Antibody side chains at a nucleotidyltransferase domain surface

A site that mixes helices, strands and loops asks a binder to cover nonpolar side chains while accommodating the charges and backbone groups beside them. Here that site belonged to a nucleotidyltransferase domain-containing protein from Cytophagales, and the binders were a ranked series of antibody Fv variants. All interfaces were predicted, and all changes in binding were scored by a computer model rather than measured.

Target sequence: METTYQPKALSPDQLQALSQEVKQALTELYGERLAQVVLYGSYARGDFRAESDIDYMVILNDTEVKSANEIRYMIDAVYDLSEKHTTLISVKPTSLKKYLQSDLFLYQDVRREGKVV

Starting design: VH: EVQLVQSGAEVKKPGASVKVSCKASGYPFILSYIHWVRQAPGQGLEWIGGISLSRGTAKYRQKFQGRVTMTADTSTSTVYMELSSLRSEDTAVYYCARTYALGKGATPAGKLDVWGQGTLVTVSS VL: DVQVTQSPSSLSASVGDRVTITCRSSQSALNEFYFELLSWYLHKPGKAPQLLIYEASFRASGVPDRFSGSGSGTDFTLTISSLQPEDFATYYCMQVLDGLYTFGQGTKVEIK

Co-folded model of the target and the binder:
């Protein structure tokens, strides 16, 4: 694509501010259902590019988590933060059990490289 | 209020090119995918392609590949669609439309929730 | 390419009627994140299309509850439970697969 579009990566201070606001918003939304918020992906590893999403795993105490339902439930809060920070926020809702025990590569990588918010 | 406002009607001869603009307002421009959809007389809606402002990439329907280019200017919050080598069957109303943008996998890609008013392009000799 | 076929191509109905339109795709609309990437649009001459239903079954903001969507995989249905005068229009389903957006051919709903 030929464009004047110029994405910018978040600085460490901007990332910290966003992460705190994500944690706050999700805590207000979920209350006791929220177990943990974990930053993962390129921003957790440090190999992000200017156009990279900011990836958060949203760990819930529910025994079963329907990802699409939880994304719909949190979407307004996530969109408001994306607007405020002019960045793309990816969320992955999951159960605490799956976060701790799944053998899928995604969960192995998050347990290894993720940073608790 | 989120709005998409398109440039005015165009009359072109076969073989020419047309460049239609779509100006976005009321939301952060970078947080959108802008798509172009046309309707020729007596026909249904036809997707031409789309451009991700957050990722800086475009994708086109194969039938338009090589004839269409989508670009953006973030300083004016404007997307452009240029269609070249025009033929009479390219006569249509051209719409831009926005997909509500969040990170990958977080929102439905097919939610075209805001549309421009349409731009009539007439191709005649 | 995905083929998306609506049925019927047109229908005549009266105000108050229940209307059902089907959409069939040659390939599943369920993506790797378990979203059904099938949506429904209303289009009147001289106006921009209007989103009615997204993800197969969710109403867009401001859409009356007489509109409902259902289905999964390859077979989808739009239902208007009690047709109103403003509902006479052409309806399109649209599927996203591999970043390509494919509209059905449309269903014209006309006054009887």
């Amino acid at each position: 694509m030929e464009t004047t579009y110029q994405p910018k990566a978040l600085s460490p201070d901007q990332l910290q501010a966003l992460s705190q606001e994500v944690k706050q918003a999700l805590t207000e939304l979920y209350g006791e259902r929220l177990a943990q918020v974990v930053l993962y992906g390129s921003y957790a590893r440090g190999d992000f590019r200017a156009e990279s999403d900011i990836d958060y795993m949203v760990i819930l105490n529910d025994t079963e988590v329907k990802s699409a339902n939880e994304i719909r439930y949190m979407i307004d809060a996530v969109y408001d933060l994306s607007e405020k920070h002019t960045t793309l926020i990816s969320v992955k809702p999951t159960s605490l059990k799956k976060y701790l025990q799944s053998d899928l590569f995604l969960y192995q990588d998050v347990r290894r490289e993720g940073k608790v918010v | 209020e989120v709005q998409l406002v398109q440039s005015g009607a165009e009359v072109k001869k076969p073989g020419a090119s047309v460049k239609v603009s779509c100006k976005a307002s009321g939301y952060p421009f970078i947080l959108s995918y802008i798509h172009w959809v046309r309707q020729a007389p007596g026909q249904g809606l036809e997707w031409i392609g789309g451009i991700s402002l957050s990722r800086g990439t475009a994708k086109y329907r194969q039938k338009f590949q090589g004839r269409v280019t989508m670009t953006a200017d973030t300083s004016t919050s404007t997307v452009y669609m240029e269609l070249s080598s025009l033929r009479s069957e390219d006569t249509a109303v051209y719409y831009c439309a926005r997909t509500y943008a969040l990170g990958k996998g977080a929102t439905p890609a097919g939610k075209l929730d805001v549309w421009g008013q349409g731009t009539l392009v007439t191709v005649s000799s | 390419d995905v083929q998306v076929t609506q049925s019927p191509s047109s229908l005549s109905a009266s105000v108050g009627d229940r209307v059902t339109i089907t959409c069939r795709s040659s390939q599943s609309a369920l993506n790797e994140f378990y979203f059904e990437l099938l949506s429904w649009y209303l289009h009147k001459p001289g106006k921009a299309p209007q989103l009615l239903i997204y993800e197969a079954s969710f109403r867009a903001s401001g859409v009356p509850d007489r509109f409902s969507g259902s289905g999964s995989g390859t077979d989808f249905t739009l239902t208007i439970s009690s047709l109103q005068p403003e509902d006479f229009a052409t309806y399109y389903c649209m599927q996203v697969l591999d970043g390509l957006y494919t509209f059905g051919q449309g269903t014209k709903v006309e006054i009887k």

Binder residues are marked VH or VL, and unmarked residues belong to the target. Numbering is sequential along each chain.

1. The swap VH L31I scored below the starting design. The leucine, in CDR-H1, had rested against Ser82, Glu83, Thr87 and Leu88, where a target helix gives way to a loop and strand. The variant could not be placed reliably. Isoleucine branches closer to the backbone, so shape may have mattered more than hydrophobicity, and leucine stayed.

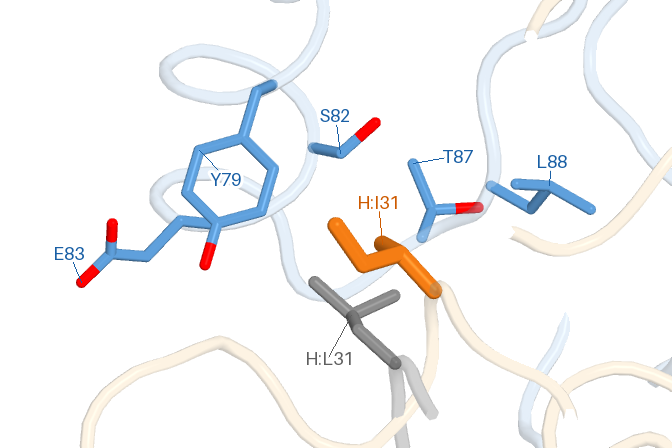
VH L31I near Ser82, Glu83, Thr87 and Leu88, with the old side chain gray, the new one orange and target residues blue. The close-ups each come from a single predicted structure, whose polar contacts are dashed; the text counts only contacts that most of the models share.

2. Predicted affinity was lower with VH K104S, in CDR-H3. The lysine had made salt bridges with Asp53 and Asp55 and backbone hydrogen bonds to Asp53 and Ser90. Serine lacks both its reach and its charge, but without a dependable structure for the variant, the cause remained uncertain. Lysine was retained.

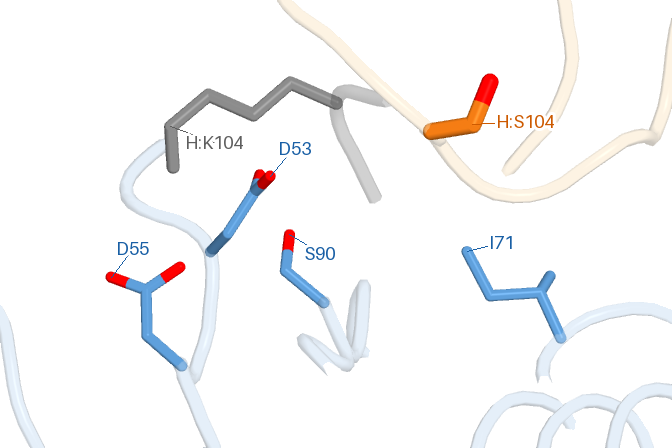
VH K104S laid onto the earlier pose, with Asp53, Asp55, Ile71 and Ser90.

3. VH Y100R was superior by the score and became the working design. The CDR-H3 tyrosine had lain against Tyr79. Arginine preserved that contact and added a salt bridge to Asp76, plausibly because its long chain can cover a ring while presenting a positive charge. Elsewhere, VH Leu31 reached Tyr79 and the backbone of VH Ala72 bonded to that of Thr3, while VH Leu53 and VH Ser54 lost backbone hydrogen bonds to Tyr5.

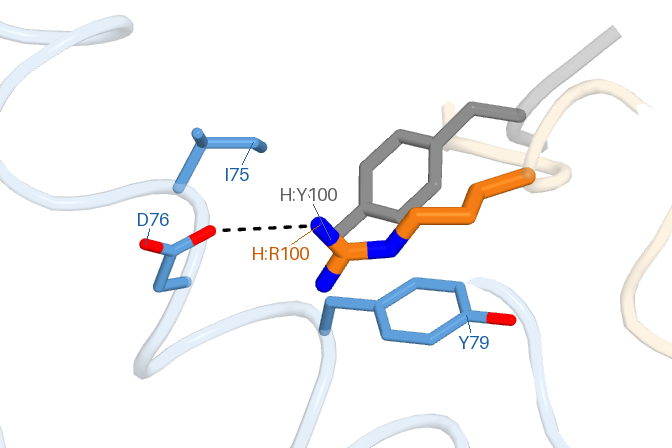
VH Y100R beside Ile75, Asp76 and Tyr79.

4. VH G103T scored below the working design and was dropped. The CDR-H3 glycine had only grazed Asp53, Leu88, Ile89 and Ser90, and the threonine variant had no trustworthy placement. Glycine may have supplied a close approach or a backbone conformation that a branched residue could not.

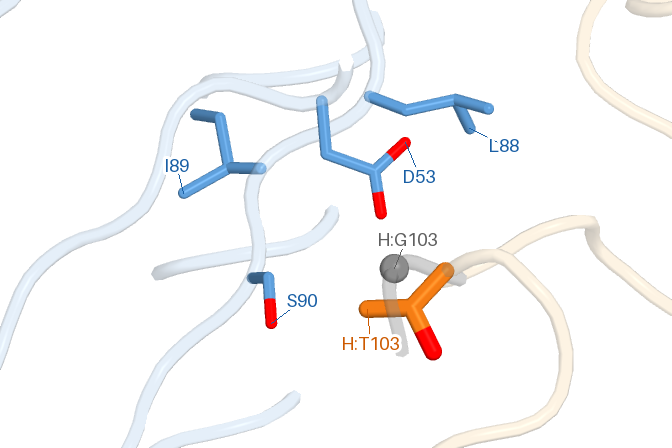
VH G103T with Asp53, Leu88, Ile89 and Ser90.

5. With VH R100H, predicted affinity was lower, so arginine remained. Histidine still met Tyr79 but made no salt bridge to Asp76, as might be expected of a shorter, mostly neutral side chain. The contacts that VH Leu31 and VH Ala72 had gained in step 3 also disappeared.

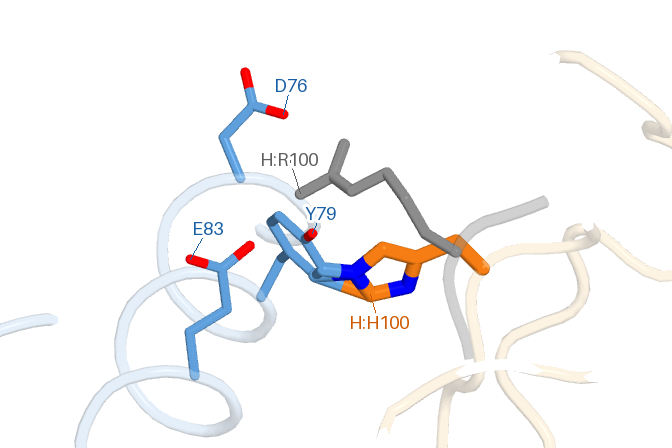
VH R100H near Asp76, Tyr79 and Glu83.

6. The paired swap VH K104N/G105Y scored about level with the working design and was not kept. Asparagine held the backbone hydrogen bond to Asp53 but lost the one to Ser90, along with the Asp55 salt bridge. Tyrosine found no stable partner where glycine had brushed Ile71. VH Arg100 switched from Asp76 to Glu83, and the step 3 contacts of VH Leu31 and VH Ala72 were lost. The lysine charge thus seemed dispensable in this pairing, although the two effects could not be separated.

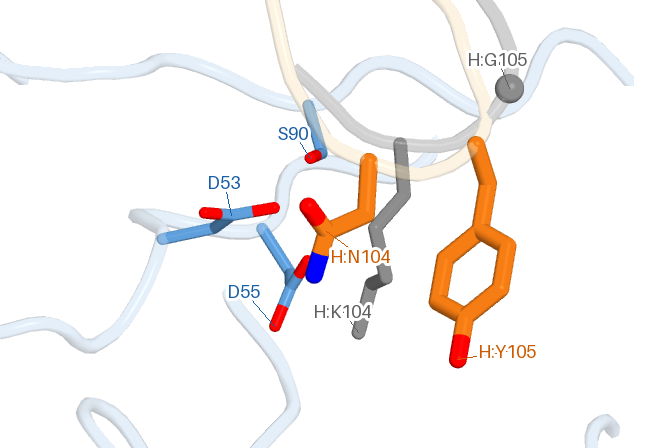
VH K104N/G105Y with Asp53, Asp55 and Ser90.

7. VH G105Q left predicted affinity essentially unchanged. Glutamine settled against Ile71, which glycine had scarcely reached, and VH Leu31 exchanged Tyr79 for Thr86. The added packing brought no evident benefit, and glycine stayed.

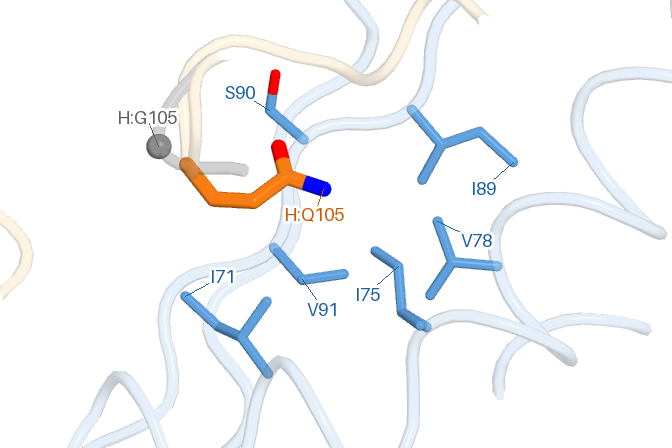
VH G105Q among Ile71, Ile75, Val78, Ile89, Ser90 and Val91.

8. VL F58Y, in CDR-L2, was comparable by the score and was not carried forward. The ring still lay against Arg72 and now also hydrogen bonded to it, while VH Lys104 gained a salt bridge with Asp53. A new hydrogen bond often just replaces one to water, which could explain the tie.

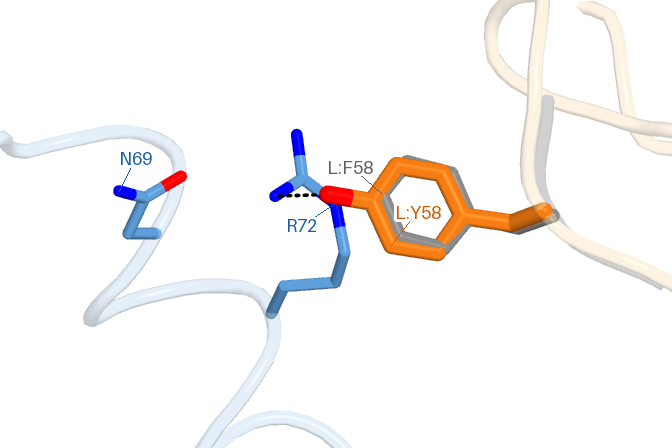
VL F58Y beside Asn69 and Arg72.

9. VH G103R scored far below the working design and was set aside. Glycine had sat lightly against Asp53 and the strand from Leu88 to Ser90, whereas arginine yielded no reliable binding arrangement. Together with step 4, this suggested little room for a side chain there.

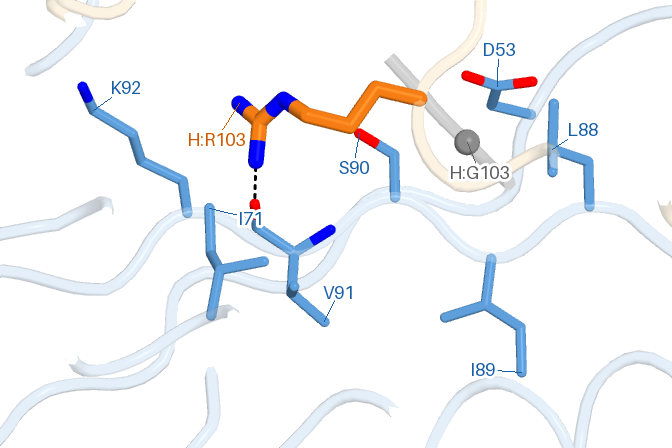
VH G103R with Asp53, Ile71 and the stretch from Leu88 to Lys92.

10. Predicted affinity was higher for VH A101Q/VL F33H, and both swaps entered the working design. In CDR-H3, glutamine packed against Leu88, where alanine had only skimmed Leu88 and Tyr79. In CDR-L1, histidine touched Ala68 as faintly as phenylalanine had. The new packing was a possible explanation, but neither swap was tested alone. VH Arg100 lost its Asp76 salt bridge, so a higher score did not require that pairing.

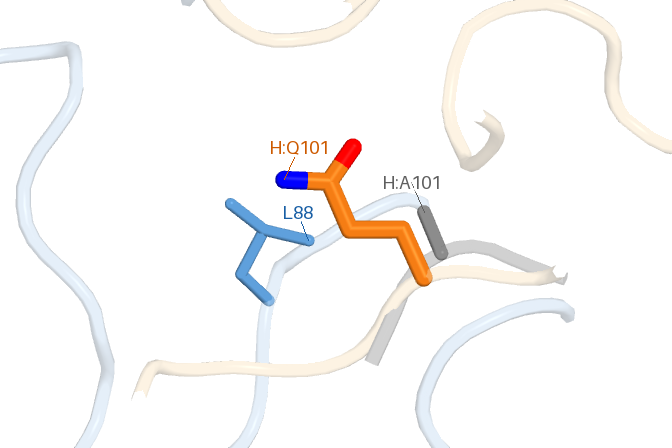
VH A101Q beside Leu88.

11. VL F58Y, repeated on the new working design, scored about the same as that design. Tyrosine again added a hydrogen bond to the existing Arg72 packing, and the bridge from VH Arg100 to Asp76 returned. In both backgrounds, extra polar contacts had failed to raise the score, and phenylalanine remained.

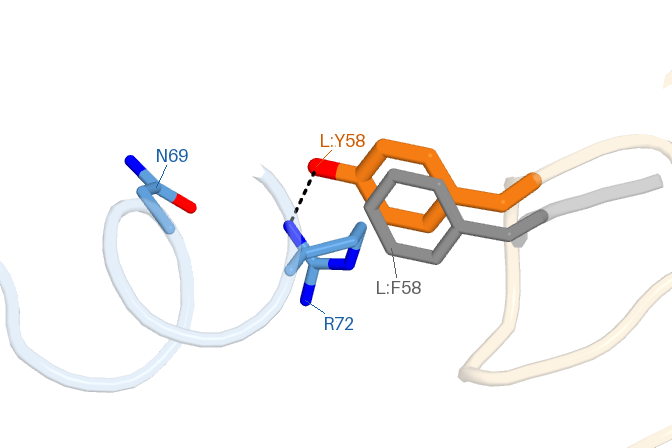
VL F58Y with Asn69 and Arg72.

12. VH G103S was inferior by the score, so glycine was retained. In this working design, glycine made a backbone-to-backbone hydrogen bond with Ile89. Serine instead leaned on Ser90, while VH Lys104 lost its backbone bond to Ser90 and VH Leu102 lost Val78. VH Arg100 regained Asp76, but even a small side chain appeared to disturb the loop's fit along the strand.

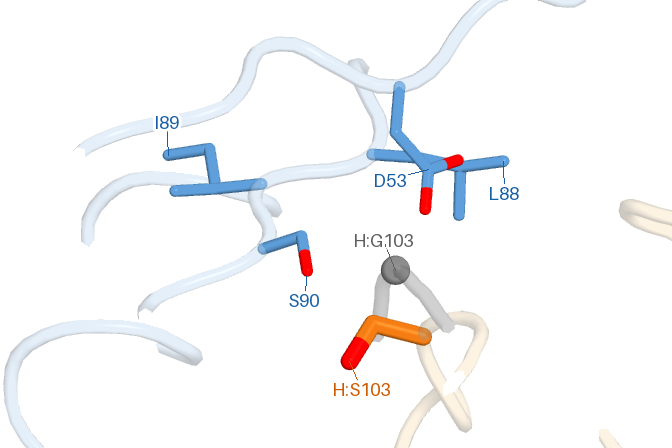
VH G103S near Asp53, Leu88, Ile89 and Ser90.

13. Predicted affinity was far higher with VH S54F, which joined the working design. The CDR-H2 serine had packed only against Leu88. Phenylalanine kept that neighbor and also reached Tyr5, Pro7, Glu51 and Thr87. Its broad ring probably buried surface between these target segments that the small, polar serine had left uncovered.

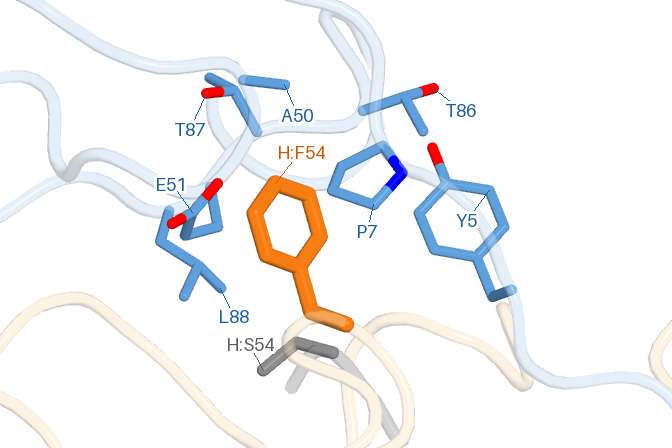
VH S54F among Tyr5, Pro7, Glu51, Thr87 and Leu88.

14. VH P108I was far inferior by the score and was discarded. The CDR-H3 proline had covered Ile75 and Tyr79, whereas isoleucine met only Ile75. VH Pro28 and VH Leu31 picked up contacts with Tyr79, and VH Phe54 lost Glu51. These shifts alone did not explain so large a drop; proline may also have held the loop in shape.

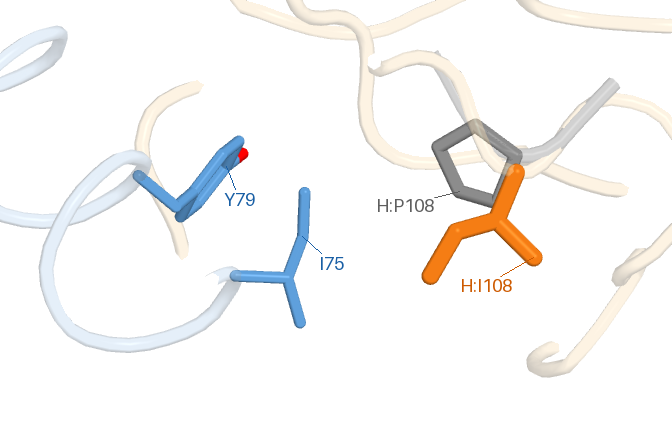
VH P108I beside Ile75 and Tyr79.

The best design overall came from step 13 and carried VH S54F/Y100R/A101Q with VL F33H. It scored far above the start, and its interface was predicted with confidence.

Final design: VH: EVQLVQSGAEVKKPGASVKVSCKASGYPFILSYIHWVRQAPGQGLEWIGGISLFRGTAKYRQKFQGRVTMTADTSTSTVYMELSSLRSEDTAVYYCARTRQLGKGATPAGKLDVWGQGTLVTVSS VL: DVQVTQSPSSLSASVGDRVTITCRSSQSALNEHYFELLSWYLHKPGKAPQLLIYEASFRASGVPDRFSGSGSGTDFTLTISSLQPEDFATYYCMQVLDGLYTFGQGTKVEIK

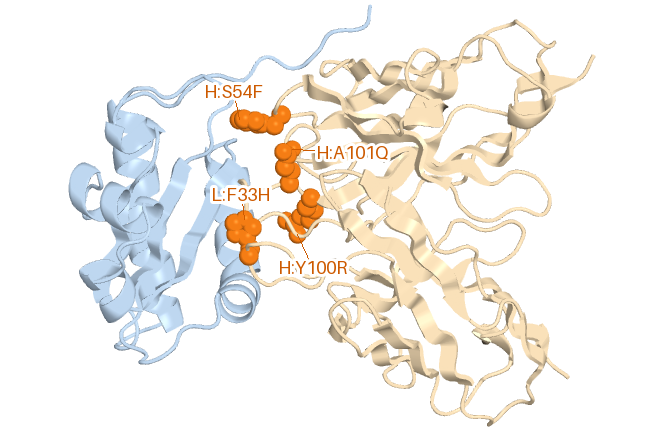
The final complex, with the target pale blue, the binder pale orange and side chains that differ from the start as orange spheres.

For this target, the predictions favored a large aromatic side chain at VH 54, amid Tyr5, Pro7 and Leu88, and glycine at VH 103, bonded through its backbone to Ile89. Along the helix bearing Ile75 and Tyr79, they preferred arginine to tyrosine or histidine at VH 100, proline to isoleucine at VH 108, and leucine to isoleucine at VH 31. VH Gln101 and VL His33 were supported only as a pair. Nonpolar packing by VH Leu102 and VL Phe35, and salt bridges from VH Arg55 to Asp53 and VL Glu55 to Arg72, also formed part of the modelled interface but were never varied.

The predictions argued against adding a side chain at VH 103, placing serine at VH 104, or treating hydrophobic residues as interchangeable. Glutamine at VH 105 and tyrosine at VL 58 were tolerated, but their extra contacts brought no higher predicted affinity.